Student: The target is the tail assembly chaperone from Faecalibaculum rodentium.

Target sequence: MELIINEHPYNFRFGVGFLKDIQGRYKETSGNLTVQIPAGFKYQLAGMLDGDITALADILLTANKTETKRITPTELYGYLDDENTDIDVLVAEVVDFLSRANACKSLTKQVLEGIEKAKEEAKRYEEMKANKN

Starting nanobody: QVQLVESGGGLVQAGDSLRLSCAASGRTGSIRTMGWFRQAPGKERERVASIWLRTGYPDYADSVKGRFTISRDNAKRTLYLQMNTLKPEDTAVYYCAATDENKKLYWGQGTQVTVSS

Predicted complex (target, then binder):
């Protein structure tokens, strides 16, 4: 996957190196209380699809780490903040590459299917509550 | 800014079911995720389940997969945890948690769940 950012081409690879770098990560979420929340591949992909732009940024930075030309966080954040950048199109492109990548396609499918199941369950719950009244 | 109030805890027997609720109030429009954590005596607080609020995508700790179900009612701003096939090992104080778009973490006061054999 290639993006032109500040007139420079950067590559993003969703291969084994990407998956190793992002999988199984945890982050602390409280300064006074040490609590670890998963921040691995499925969690970040679900966050990106939920509209968390910081998850999109982390996925892209991690996918660039294996490439010869590195992008800085500052450069990438500036690109994502640019009002001319279509975030919805970018997310769709990332999902397309993840869905075709040998390293990520099975896990990507699981997340996409999990989201569809969640939407369907929410619909059934609302229909069941309406029918009882 | 955001207040979380848990309810539904209590004393039950092994094999029973219990449903926890968490009511969110205040500036809830910026909340991105919600979840349940638990802390048993002498142990660290651990994540039980979480949910991304827009997609509804859930995530579970391995110890509760297949037994617990996280869900939400978006209209009422309420999070639920359905706990089935309860075991004595599930005994803990259960905390509702939320994160906002700035990654700030909010906690409820906790509700005690006690599972006797």
């Amino acid at each position: 996957m290639e993006l032109i950012i500040n007139e420079h081409p950067y590559n993003f690879r969703f291969g084994v190196g990407f998956l190793k770098d992002i999988q199984g990560r945890y982050k602390e979420t409280s300064g006074n209380l040490t609590v670890q929340i998963p921040a691995g591949f499925k969690y970040q992909l679900a966050g990106m699809l939920d509209g968390d732009i910081t998850a999109l940024a982390d996925i892209l930075l991690t996918a660039n780490k294996t490439e010869t030309k590195r992008i800085t966080p500052t450069e990438l954040y500036g690109y994502l903040d640019d009002e001319n950048t279509d975030i919805d199109v970018l997310v769709a492109e990332v999902v397309d590459f993840l869905s075709r990548a040998n390293a990520c396609k099975s896990l990507t499918k699981q997340v996409l299917e999990g989201i569809e199941k969640a939407k369907e369950e929410a619909k059934r719950y609302e229909e069941m509550k309406a029918n009882k009244n | 800014q955001v207040q979380l109030v848990e309810s539904g805890g209590g004393l039950v027997q092994a094999g029973d079911s219990l449903r926890l609720s968490c009511a969110a109030s205040g500036r809830t429009g910026s909340i991105r995720t919600m979840g349940w954590f638990r802390q048993a005596p002498g142990k660290e607080r651990e994540r039980v389940a979480s949910i991304w609020l827009r997609t509804g995508y859930p995530d579970y700790a391995d110890s509760v997969k297949g037994r617990f179900t996280i869900s939400r009612d978006n209209a009422k701003r309420t999070l639920y945890l359905q706990m089935n096939t309860l075991k004595p090992e599930d005994t803990a104080v259960y905390y509702c948690a939320a994160t906002d778009e700035n990654k700030k973490l909010y906690w409820g006061q906790g509700t005690q769940v006690t599972v006797s054999s």

Tutor: Every structure and outcome here is computed, so statements about binding are predictions rather than measurements.

Student: Numbering sequentially along each chain, what does Thr55→Phe + Leu105→His do? In the binder's CDR2, Thr55 hydrogen-bonds to target Asp50 and touches Ile115, while Leu105 in CDR3 rests on target Ser30.

Tutor: Predicted affinity falls, so the starting design remains the template. Phe55 reaches target Leu49 and Lys119, and His105 hydrogen-bonds to target Glu28, but positions 54 and 55 lose their hydrogen bonds to Asp50. Extra reach may not repay that loss, though either change could be responsible.

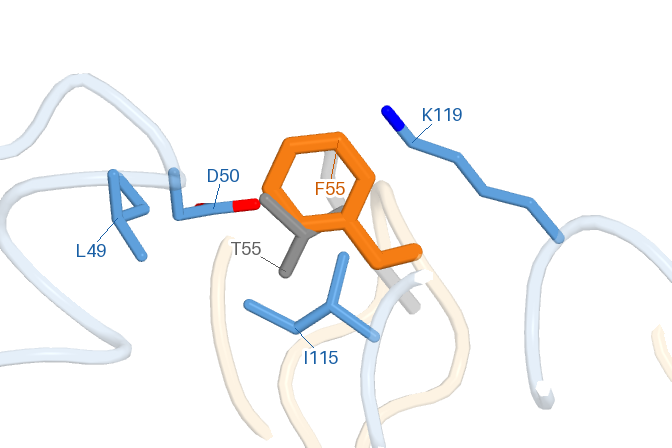
Thr55→Phe beside target Leu49, Asp50, Ile115 and Lys119, with the old side chain gray, the new one orange and target residues blue. In every panel, a dashed line is a polar contact in that particular model; the description keeps to bonds found in a majority of the models.

Student: What about Asp59→Ile? This CDR2 residue only grazes target Pro38.

Tutor: It scores far below the template, with no reliable pose. So faint a contact doesn't explain that; perhaps the aspartate supports the binder's own structure.

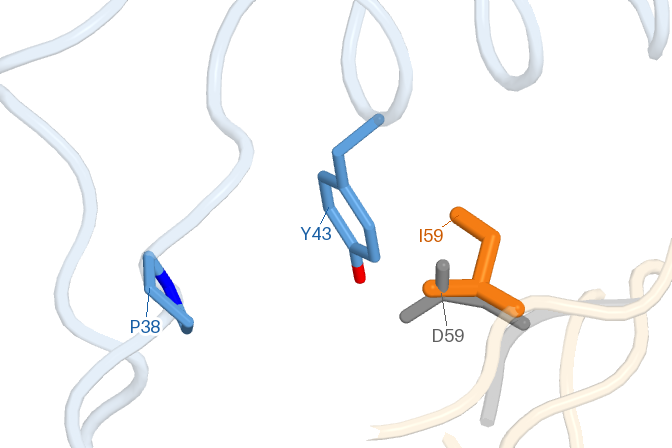
Asp59→Ile with target Pro38 and Tyr43.

Student: And Arg54→Tyr + Asp59→Leu? Binder Arg54 lies against target Asp50 and bonds to it through the backbone, while Asp59 again just brushes Pro38.

Tutor: Predicted affinity falls steeply, and no trustworthy complex emerges. Both hydrophobic replacements at 59 fare badly, so Leu59 is suspect, but Tyr54's effect can't be separated.

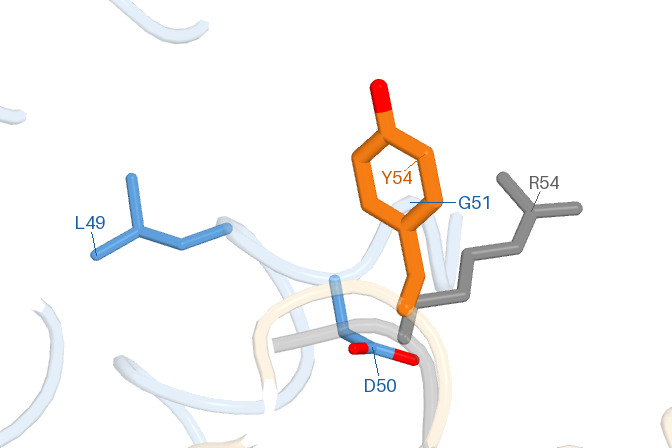
Arg54→Tyr with target Leu49, Asp50 and Gly51.

Student: How does Trp52→Phe + Arg54→Ile fare? Trp52 in CDR2 covers target Tyr43, Ala46, Gly47 and Asp50, and Arg54 has that backbone bond to Asp50.

Tutor: It scores above the template and replaces it. Both new residues keep those contacts, although binder Arg32 loses a hydrogen bond to target Gly51, and binder Asp73 parts from both Lys129 and the like-charged Glu126. A smaller ring seems sufficient here, and 54 apparently needs no positive charge, but neither change earns the credit alone.

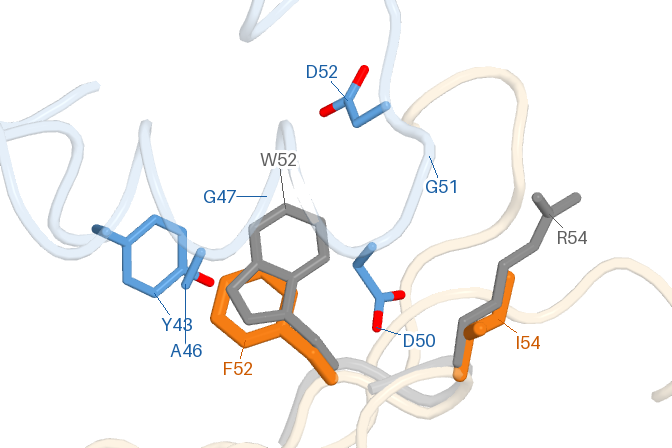
Trp52→Phe + Arg54→Ile among target Tyr43, Ala46, Gly47, Asp50, Gly51 and Asp52.

Student: What happens with Leu53→Asn + Lys104→Tyr? Binder Leu53 hardly meets target Asp50, and Lys104 has no stable partner on the target.

Tutor: Predicted affinity rises, and both changes carry forward. Asn53 makes a backbone hydrogen bond to Asp50, Tyr104 settles on target Gly31, and binder Asp73 regains its salt bridge to Lys129. Glycine leaves backbone exposed for a flat ring to cover, so this could plausibly contribute, as could the new bonds.

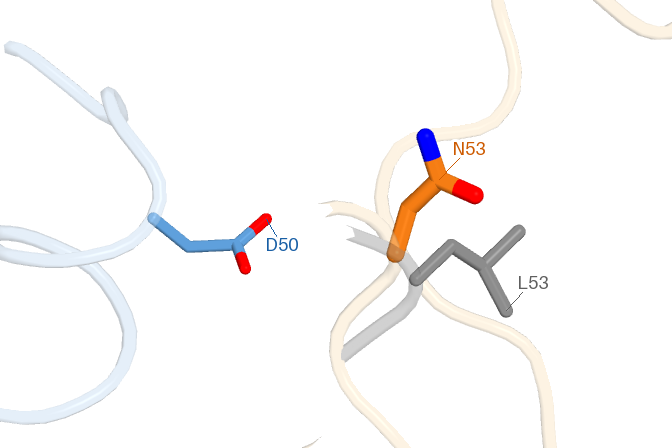
Leu53→Asn beside target Asp50.

Student: What about Gly56→Pro, at a CDR2 position that skims target Asp50 and Ala118?

Tutor: The design scores far below the template and has no dependable pose. Glycine allows backbone angles that proline forbids, so the turn presenting the neighbouring residues to Asp50 may be distorted.

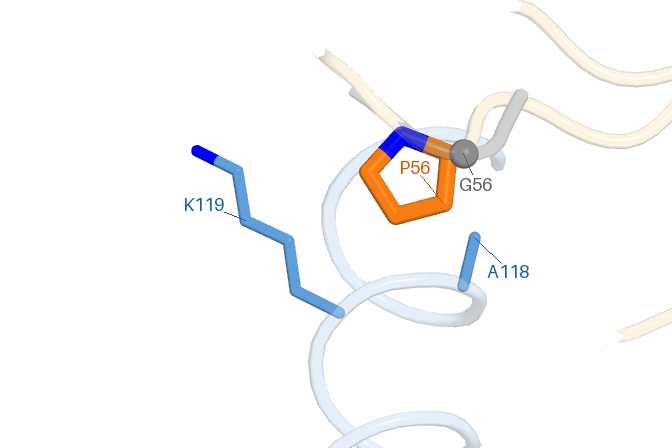
Gly56→Pro near target Ala118 and Lys119.

Student: And Gly56→Val + Leu105→Asn? Besides the glycine's light contacts, this involves binder Leu105, which now touches target Thr29 and pairs backbones with Ser30.

Tutor: Predicted affinity drops sharply, again without a credible pose. Branched valine could strain the same turn, while asparagine gives up a hydrophobic side chain. Either might account for it.

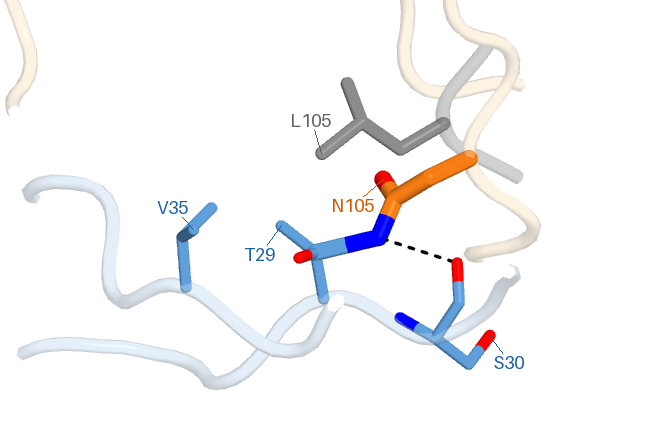
Leu105→Asn with target Thr29, Ser30 and Val35.

Student: What does Leu105→Ile do, starting from those same contacts with target Thr29 and Ser30?

Tutor: Predicted affinity rises, making this the template. Ile105 keeps both contacts, and hydrogen bonds appear elsewhere: binder Lys103 to target Ser30, binder Trp107 to the backbone of Leu33, and binder Ser50 to Tyr43. Isoleucine favors an extended backbone, which may align CDR3 better along the target loop.

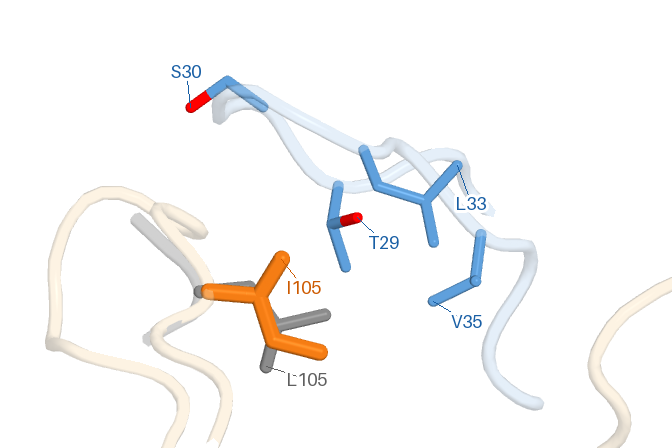
Leu105→Ile with target Thr29, Ser30, Leu33 and Val35.

Student: How about Phe52→Gly? The binder's ring lies across target Tyr43, Ala46, Gly47 and Asp50.

Tutor: It scores far below the template, and its placement is uncertain. Removing the ring probably leaves a hollow over the small alanine and glycine of that helix.

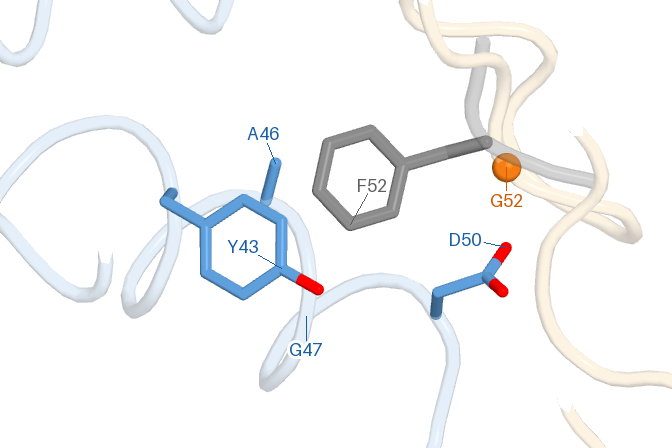
Phe52→Gly with target Tyr43, Ala46, Gly47 and Asp50.

Student: And Phe52→Trp + Ile54→Lys? Phe52 covers that same patch, and binder Ile54 touches target Asp50 with a backbone bond.

Tutor: Predicted affinity falls. Both positions keep their partners, but binder Ser50 loses target Tyr43 and binder Asn53 loses its bond to Asp50. The larger ring may displace its neighbours, and lysine forms no salt bridge. Tryptophan with a basic residue at 54 also trailed earlier, though their effects remain entangled.

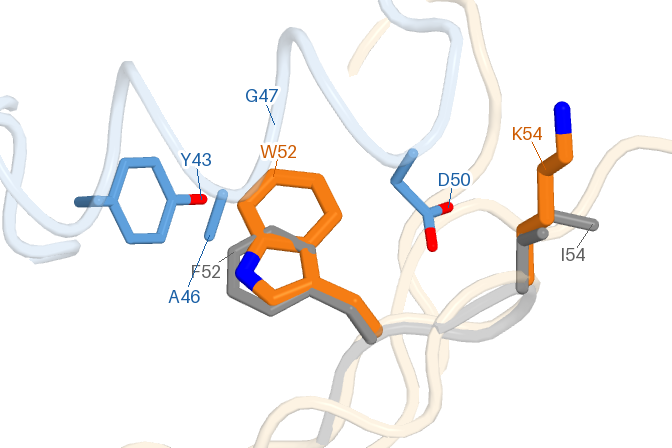
Phe52→Trp + Ile54→Lys against target Tyr43, Ala46, Gly47 and Asp50.

Student: What comes of Ile54→Val + Thr55→Ile? Both binder residues make backbone bonds to target Asp50, and Thr55 also offers it a hydroxyl while touching Ile115.

Tutor: The pair scores far below the template. The backbone bonds survive and Ile55 adds contact with target Ala46 and Leu49, but the hydroxyl's bond is gone, as is binder Ser50's to Tyr43. As with Phe55, a carboxylate loses a polar partner, a likely cost, although Val54 may contribute.

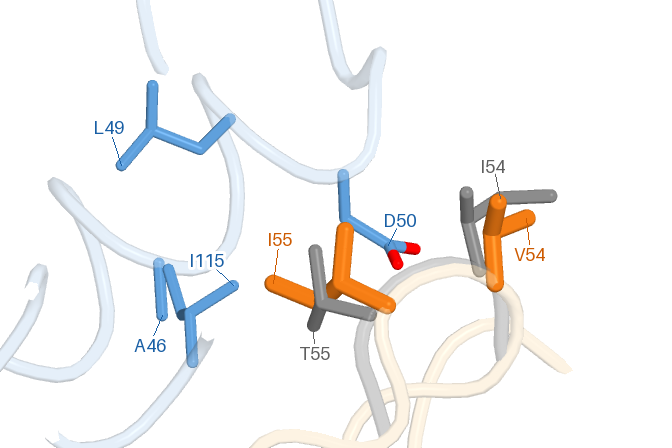
Thr55→Ile + Ile54→Val with target Ala46, Leu49, Asp50 and Ile115.

Student: What about Ile54→Asn + Lys103→Thr? Binder Ile54 sits on target Asp50. Binder Lys103 pairs backbones with target Ser30, forms a salt bridge with target Asp52 and hydrogen-bonds to target Thr54.

Tutor: Predicted affinity rises, and the template takes both changes. Asn54 adds a hydrogen bond to the backbone of Asp50. Thr103 gives up the lysine's side-chain bonds but keeps Ser30 and nestles against target Lys27 and Thr29. Together, the extra bond and close packing seem to outweigh the salt bridge.

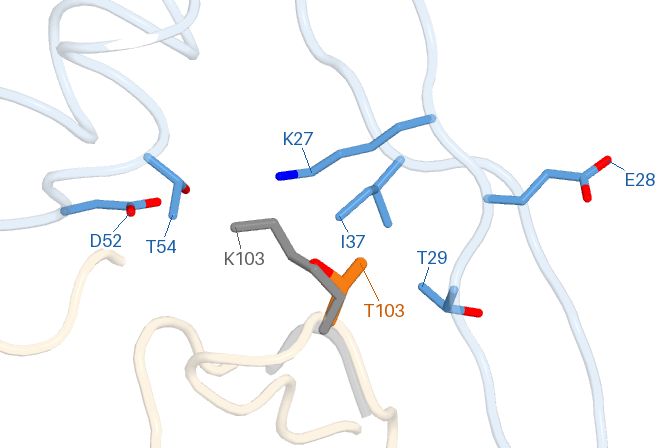
Lys103→Thr with target Lys27, Glu28, Thr29, Ile37, Asp52 and Thr54.

Student: How does Tyr57→Ile + Asn102→Thr do? Tyr57 in CDR2 spans target Ala46, Val111, Gly114 and Ile115, while binder Asn102 only brushes Ser30.

Tutor: It scores far below the template. Ile57 keeps Ala46 and Ile115 but misses Val111 and Gly114, and Thr102 finds no lasting contact. Binder Thr55 also loses Ile115, and binder Asp73 loses Tyr125. Isoleucine is probably too short to bridge the helices, though it isn't tested alone.

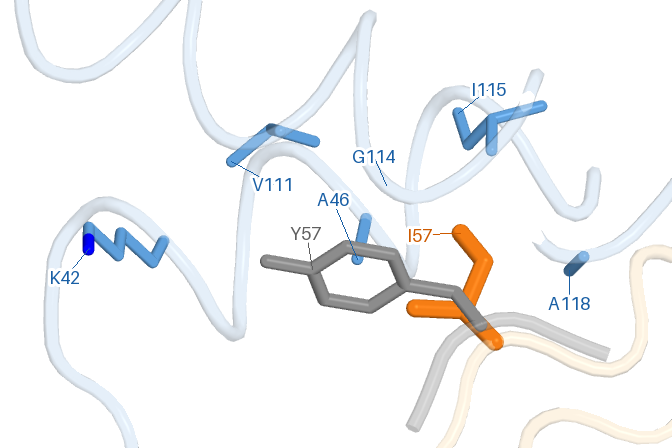
Tyr57→Ile with target Lys42, Ala46, Val111, Gly114, Ile115 and Ala118.

Student: And Thr33→Ser + Tyr104→Phe? Thr33 in CDR1 grazes target Tyr43, and binder Tyr104 rests on Ser30 and Gly31.

Tutor: Predicted affinity falls a long way. Ser33 still grazes Tyr43, but Phe104 has no stable target contact, and binder Asp59 loses its hold on Tyr43. Tyrosine's hydroxyl may help seat the ring on this polar loop, yet no hydrogen bond shows that, and Ser33 could matter too.

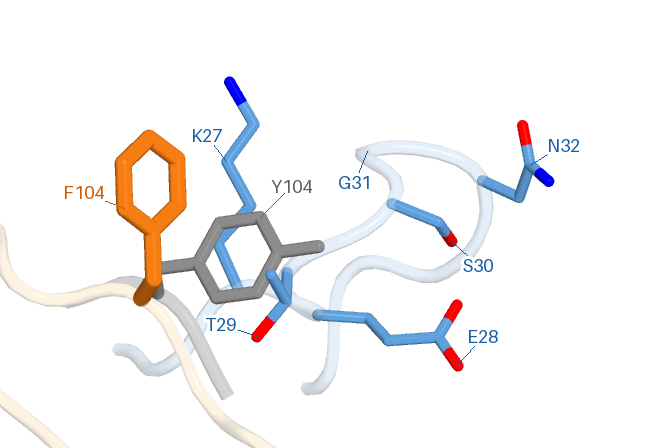
Tyr104→Phe near the target stretch from Lys27 to Asn32.

Student: What about Tyr57→Pro, where the binder's ring meets target Ala46, Val111, Gly114 and Ile115?

Tutor: It scores far below the template, with no convincing pose. Proline removes the bridging ring and constrains the backbone, and both could hurt.

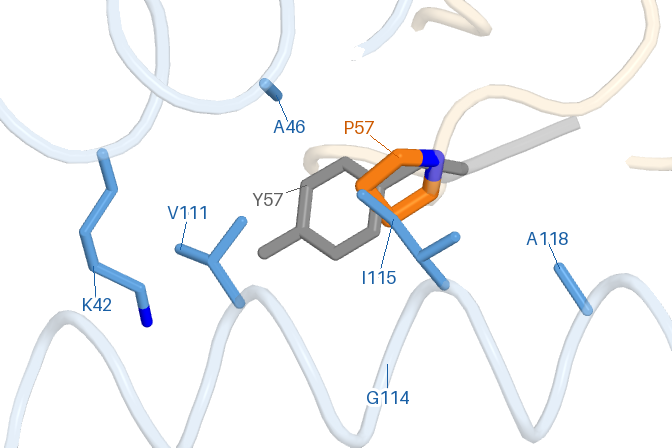
Tyr57→Pro laid onto the earlier design's pose, with target Lys42, Ala46, Val111, Gly114, Ile115 and Ala118.

Student: Which design is best overall?

Tutor: It is the template carrying Trp52→Phe + Leu53→Asn + Arg54→Asn + Lys103→Thr + Lys104→Tyr + Leu105→Ile. Its predicted affinity is far above the start's, and its interface is modelled with confidence.

Final sequence: QVQLVESGGGLVQAGDSLRLSCAASGRTGSIRTMGWFRQAPGKERERVASIFNNTGYPDYADSVKGRFTISRDNAKRTLYLQMNTLKPEDTAVYYCAATDENTYIYWGQGTQVTVSS

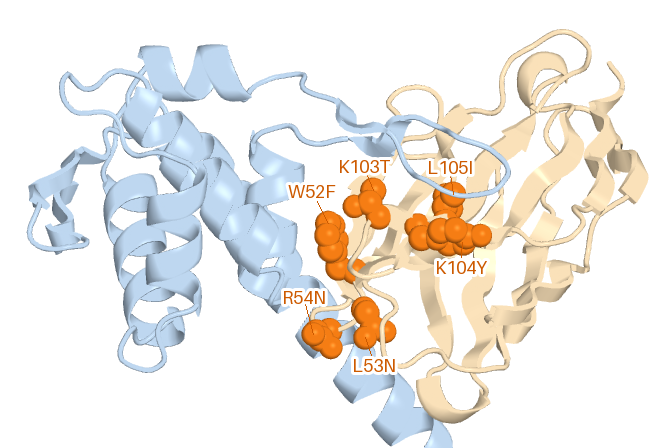
The whole final complex, with the target pale blue, the binder pale orange and side chains that differ from the start as orange spheres.

Student: So what does this target want from a binder?

Tutor: The predictions favor aromatic rings on its helices: binder Phe52 over target Tyr43, Ala46 and Gly47, and binder Tyr57 bridging Ala46 to Val111, Gly114 and Ile115. Target Asp50 suits small polar partners, supplied by binder Asn54 and Thr55, with Asn53 and Gly56 alongside.

Along the target's stretch from Lys27 to Gly31, they favor binder Thr103 and Ile105 pairing backbones with Ser30, with Tyr104 between them. The binder's framework Phe37, Arg45 and Trp107 cover target Leu33 and Val35, though these positions go untested.

The predictions argue against stripping the ring from 52 or 57, replacing Gly56, or making Asp59 hydrophobic. With less certainty, because the changes come in pairs, they also disfavor hydrophobic residues at 55, tryptophan at 52 with a basic residue at 54, phenylalanine at 104 and polar residues at 105.